# Substitutions in a nanobody designed against LuxU

The target was LuxU, a bacterial phosphorelay protein. The site lay on its helices, where hydrophobic side chains and small glycines were bordered by polar and charged residues.

Target sequence: MKFMNRDKLEQLTREIGQDNIPTLLGIFTGELVTYQTQLSKGDLAEKMTYMKEICHALKSSAASFGAESLCEFAIDIDAQVKGGKLQEDQSKVDRMLENLSETHTCYLEFLESIK

Starting nanobody: EVQLVESGGGVVQPGGSLRLSCAASGFPSGVNNMYWYRQAAGIERELIASIYNGDFTDYVDSVKGRFTISRDNSENTMYLQMNSLRAEDTGLYYCAKPQNDSLARILKNGIIELVWGQGTLVTVSS

The predicted pose of the binder on its target:
């Protein structure tokens, strides 16, 4: 399980063009920061509600960028939501925050390296 | 309809400062994911500063430490504070924003289309 799959990033670069990839990475990286900030706010019920929303959104975007660890976490949470099995759980919120932080670090370092 | 309007350009001596503004209207995402470009005579537009969600900012080497990009979400306005201006900073300054900065839409369509302002002229001369 990788935080950043380089082969997927190369494929994405070919699809959208090398000139566009820094802009696209900036948008993705900025969204990861926003998710971390917003998921850190509120009580557990509010955090769980927000986590459900971002996991649903992340299924496709994390897959496209090759953020495999984040993508798998998002798929698992979204499946639990759809099955009616997701209970309030601070440890899941904490694991999501850790995954967001690690993923963000990988993509920020990559973005800095291609400038 | 979406619109970007720059202001704040003018004539300034070397070493001087200017603050540019870019008012955005009609964008559902407000002032997320915005850029400053500049264009000197006879040269293609150059990206010089970017600001993204989470206040992540990025600059080209030639302006680092001298220029600061920022935004005010409540006013739907992005700014560029330009300090220690040099003659080579002379040019037209444009703000730009993706027409749609939804990752889902960008990834599905495979393109990023920018909306541009009209530009504001900065002249640095003695």
């Amino acid at each position: 399980m990788k935080f950043m799959n380089r082969d997927k990033l190369e494929q994405l670069t070919r699809e959208i063009g090398q000139d566009n990839i820094p802009t696209l990475l900036g948008i993705f990286t900025g969204e990861l920061v926003t998710y971390q900030t917003q998921l850190s706010k509120g009580d557990l019920a509010e955090k769980m509600t927000y986590m459900k929303e971002i996991c649903h959104a992340l299924k496709s975007s994390a897959a496209s960028f090759g953020a495999e660890s984040l993508c798998e976490f998002a798929i698992d949470i979204d499946a639990q939501v759809k099955g009616g099995k997701l209970q309030e759980d601070q440890s899941k919120v904490d694991r999501m925050l850790e995954n967001l932080s690690e993923t963000h670090t990988c993509y920020l370092e990559f973005l800095e390296s291609i400038k | 309809e979406v619109q970007l309007v720059e202001s704040g350009g003018g004539v300034v001596q070397p070493g001087g400062s200017l603050r540019l503004s870019c008012a955005a209207s009609g964008f559902p995402s407000g002032v997320n994911n915005m850029y400053w470009y500049r264009q000197a005579a006879g040269i293609e537009r150059e990206l010089i500063a970017s600001i993204y969600n989470g206040d992540f900012t990025d600059y080209v080497d030639s302006v680092k430490g001298r220029f600061t990009i920022s935004r005010d979400n409540s006013e739907n306005t992005m700014y560029l504070q330009m300090n220690s201006l040099r003659a080579e900073d002379t040019g037209l300054y444009y703000c730009a924003k993706p027409q749609n900065d939804s990752l889902a839409r960008i990834l599905k369509n495979g393109i990023i289309e920018l909306v541009w302002g009209q530009g504001t002229l900065v002249t640095v001369s003695s």

Numbering runs sequentially along each chain, without an antibody scheme. All structures and effects on binding came from computation, not experiment. Each variant was built on and compared with the incumbent, the best design up to that point.

## 1. Y52L

Y52L replaced a CDR2 tyrosine that rested on target G26 and I27. The substitution hurt predicted binding badly. No reliable binding pose emerged, but a flat ring may cover the backbone exposed at a glycine better than branched leucine can.

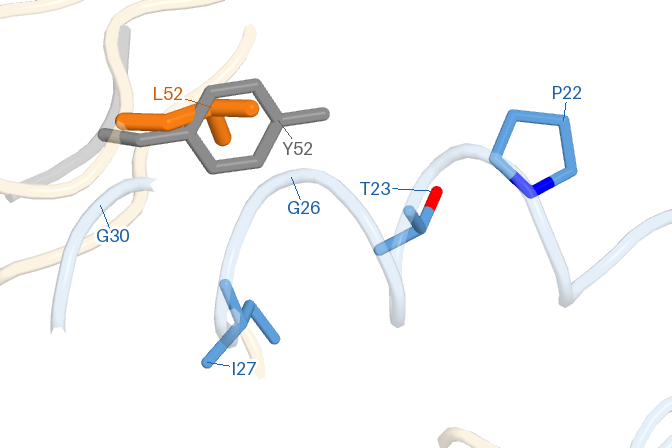
Y52L laid onto the earlier design's pose, with the old side chain gray, the new one orange and target residues, including G26 and I27, blue. In every panel, a dashed line is a polar contact in that particular model; the text counts only contacts that most of the models share.

## 2. N33D

N33D introduced a charge where a CDR1 asparagine met target I27. Predicted affinity was severely compromised. The nanobody could not be placed with confidence, perhaps because stripping water from a carboxylate beside a hydrophobic residue is costly.

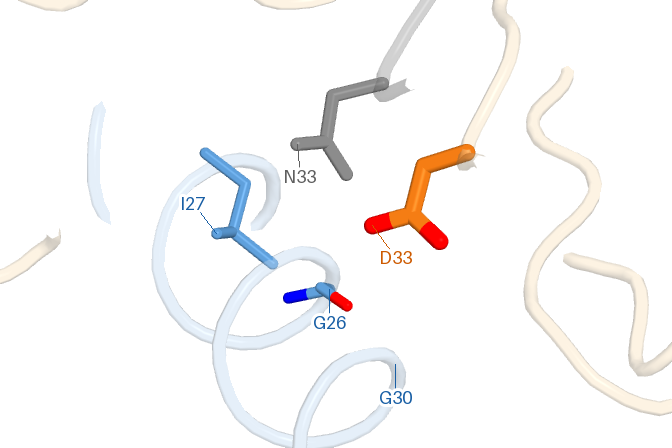
N33D with target G26, I27 and G30.

## 3. I106V

I106V shortened a CDR3 side chain lying against target L24. Its computed affinity trailed the incumbent's by a wide margin. The complex was too uncertain to interpret, though losing one carbon may have loosened a close fit.

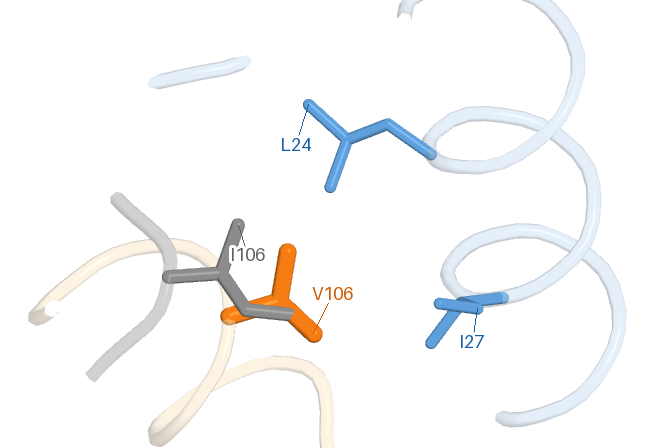
I106V with target L24 and I27.

## 4. G54Y

G54Y added a large ring at a CDR2 glycine that grazed target G30, V33 and T34. The predicted effect on binding was negative. Without a dependable pose, the contacts offered no explanation.

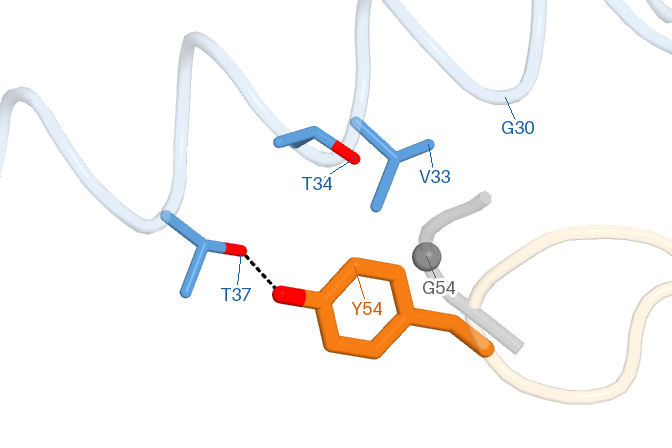
G54Y with target G30, V33, T34 and T37.

## 5. N33Y

N33Y put an aromatic residue in place of the CDR1 asparagine touching target I27. For modelled binding, this was detrimental. No trustworthy pose resulted. Together with N33D, the outcome suggested that this position suits a small, neutral side chain.

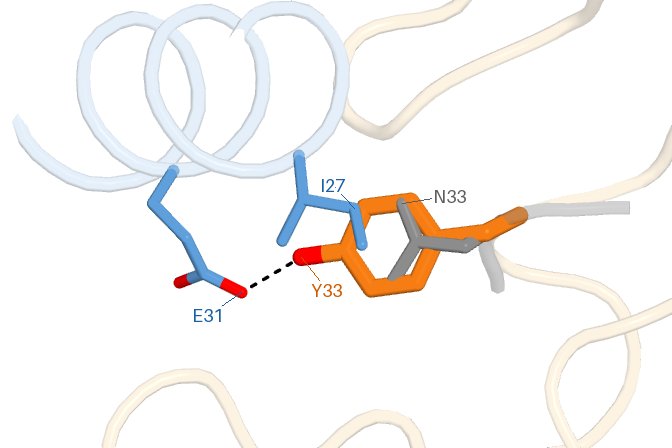
N33Y with target I27 and E31.

## 6. L103W

L103W enlarged a CDR3 leucine nestled among target L24, I27, F28, E31 and F65. It greatly weakened predicted binding. The new contacts were uncertain, but tryptophan was probably too bulky for this mostly hydrophobic pocket.

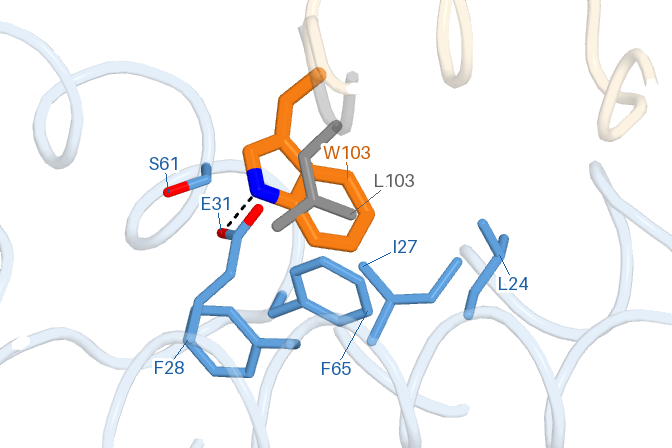
L103W with target L24, I27, F28, E31 and F65.

## 7. D101N

D101N neutralized a CDR3 aspartate that only brushed target I27. Expected affinity was sharply reduced, and the starting design remained the incumbent. No convincing pose was found. So faint an original contact did not explain the loss, although the aspartate may have helped shape its loop.

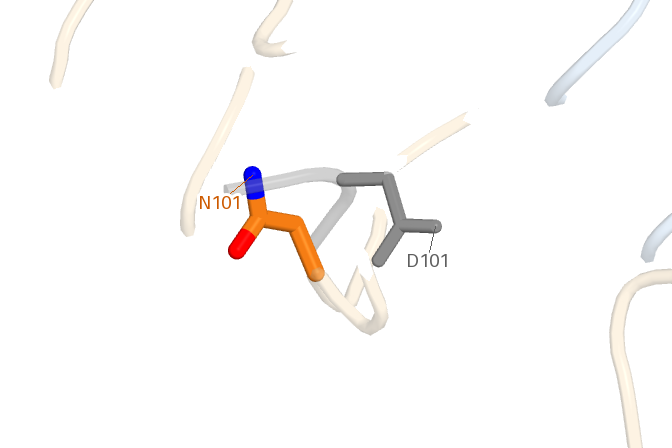
D101N, with no target residue near enough to draw.

## 8. Y52F

Y52F removed the hydroxyl from the CDR2 ring over target G26 and I27. Its predicted affinity exceeded the incumbent's, and the substitution was carried forward. F52 kept both contacts. Read alongside Y52L, this suggested that the ring supplied the fit, while the hydroxyl was a liability on a nonpolar patch.

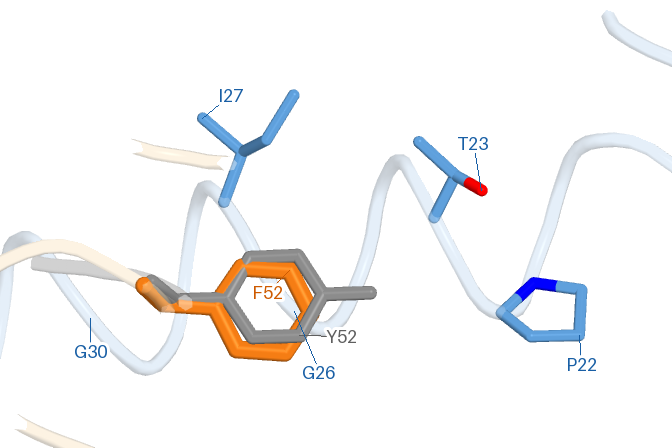
Y52F with target P22, T23, G26, I27 and G30.

## 9. D58Y

D58Y replaced a CDR2 aspartate that touched target K115 and formed a salt bridge with it, but also sat near the negative charge of target E112. The computed effect on binding was roughly neutral, and the incumbent stayed.

Y58 lay against target L111 instead, while binder framework residue K64 came near the similarly charged target K115. New packing and relief from the acidic neighbor may have balanced the lost bridge and added repulsion.

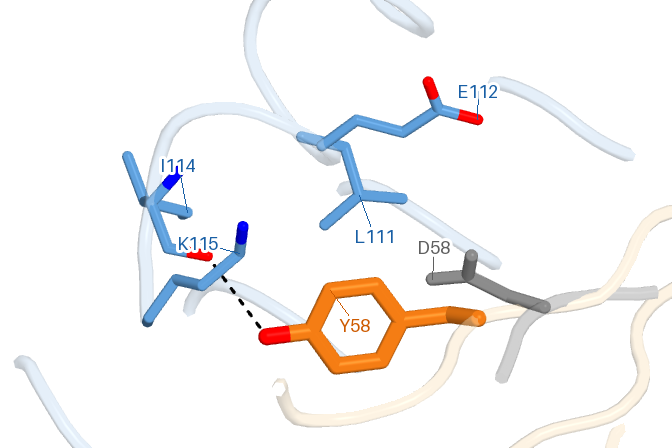
D58Y with target L111, E112 and K115.

## 10. G110L

G110L gave a side chain to a CDR3 glycine that scarcely reached target E15 and I16. This was beneficial for predicted binding, so it joined Y52F in the incumbent. L110 leaned on target E15, while binder F56 lost contact with target T29. Leucine probably added buried surface along the nonpolar stem of the glutamate.

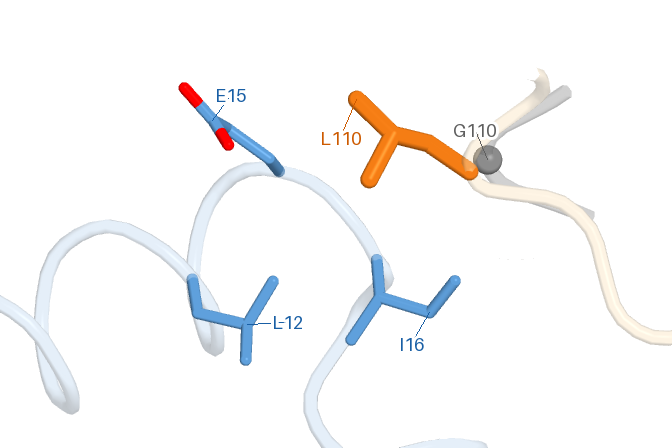
G110L with target L12, E15 and I16.

## 11. G54Y

G54Y, now made alongside Y52F and G110L, again replaced the CDR2 glycine skimming target G30, V33 and T34. It helped predicted binding and entered the incumbent.

Y54 lay along target V33, T34 and T37 and hydrogen-bonded to Q38. Binder N53 also gained a hydrogen bond to target T34. The ring and hydroxyl plausibly extended the interface along this helix. Because the same substitution had lost in variant 4, its benefit apparently depended on Y52F, G110L or both.

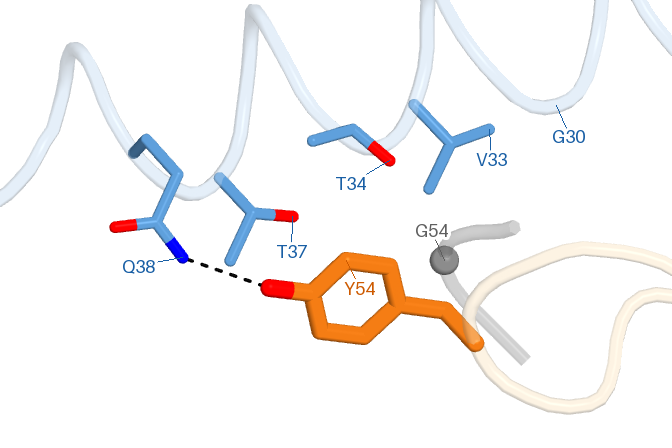
G54Y with target V33, T34, T37 and Q38.

## 12. I112L

I112L moved the branch point of a CDR3 side chain touching target N20 and L24. Its modelled affinity fell below the incumbent's, so it was dropped.

L112 contacted target I16, N20, T23 and L24 and made a backbone hydrogen bond to N20. However, binder F52, N53 and Y54 lost their packing against target I27, G30 and V33, respectively. The local gain may have shifted the nanobody at the expense of CDR2.

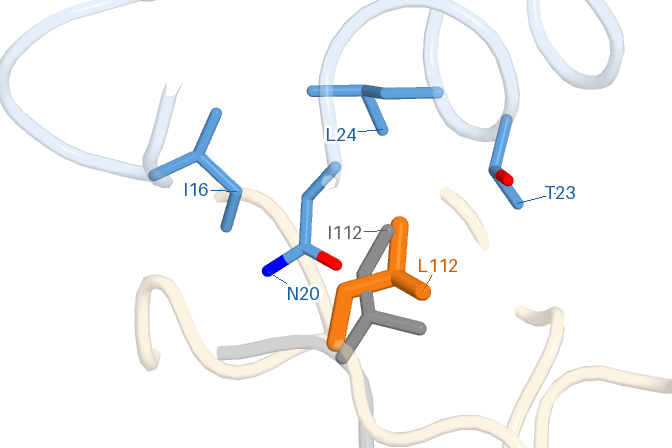
I112L with target I16, N20, T23 and L24.

## 13. Y59H

Y59H changed a CDR2 residue that made a backbone hydrogen bond to target K115. The expected effect on binding was negative, and the incumbent stood. H59 held no persistent target contact, and binder F52 lost its contact with target I27. The tyrosine may therefore have helped position this stretch of CDR2.

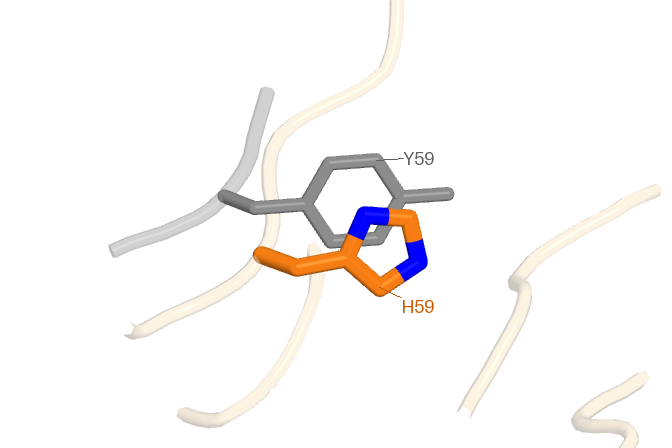
Y59H, with no target residue near enough to draw.

## 14. D58Y

D58Y was tried with G110L and G54Y now present, where the aspartate still bridged to target K115 near E112. It was detrimental to predicted binding and was not kept. Y58 rested against target L111 and K115, without the salt bridge. Across both attempts, aromatic packing seemed at best to offset the lost charge pair.

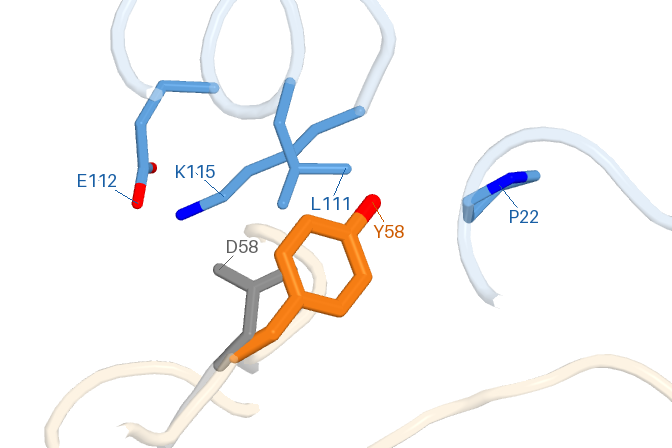
D58Y with target P22, L111, E112 and K115.

## 15. F56I

F56I removed a CDR2 ring spanning target G26, L108 and L111. It hurt computed binding severely and was discarded. I56 made only glancing contact with target T29, G30 and H104. Isoleucine probably lacked the reach and flat surface needed to bridge two helices.

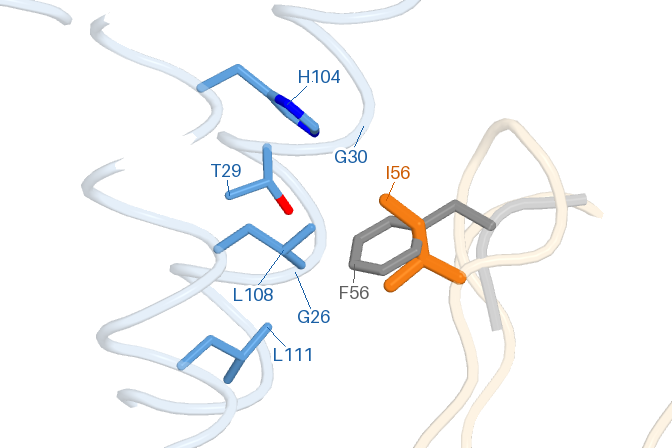
F56I with target G26, T29, G30, H104, L108 and L111.

## The final design and what LuxU favored

The best design was variant 11, combining Y52F, G54Y and G110L. Its predicted binding was far better than that of the starting nanobody, and its interface was modelled with confidence.

Final sequence: EVQLVESGGGVVQPGGSLRLSCAASGFPSGVNNMYWYRQAAGIERELIASIFNYDFTDYVDSVKGRFTISRDNSENTMYLQMNSLRAEDTGLYYCAKPQNDSLARILKNLIIELVWGQGTLVTVSS

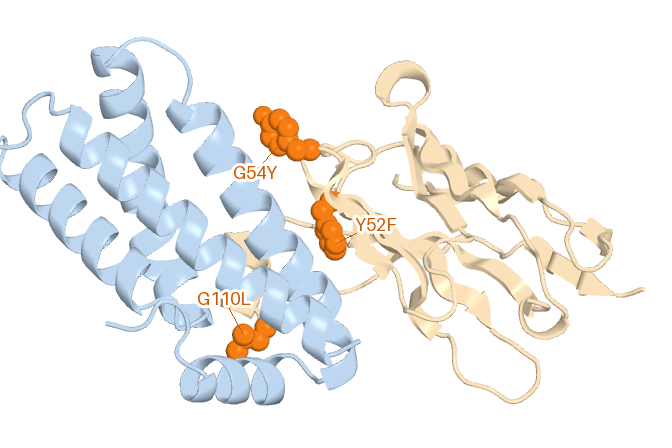
The final complex, with LuxU pale blue, the nanobody pale orange and the side chains changed by Y52F, G54Y and G110L as orange spheres.

The predictions favored aromatic side chains in the binder's CDR2: F52 over target G26 and I27, F56 between G26 and the L108/L111 patch, and Y54 reaching Q38, though Y54 helped only once F52 and L110 were present. In CDR3 they favored aliphatic side chains: L103 among target I27, F28 and F65, I106 and I112 against L24, and L110 on E15. Binder L107 also covered target S61, S64 and F65 but was never varied.

Among the remaining binder positions, the predictions favored keeping neutral N33, acidic D101, and D58 and Y59 beside target K115. They disfavored replacing the rings at 52 or 56 with branched chains, enlarging L103, trimming I106, adding charge or bulk at 33, and gaining local contacts at the cost of CDR2 packing.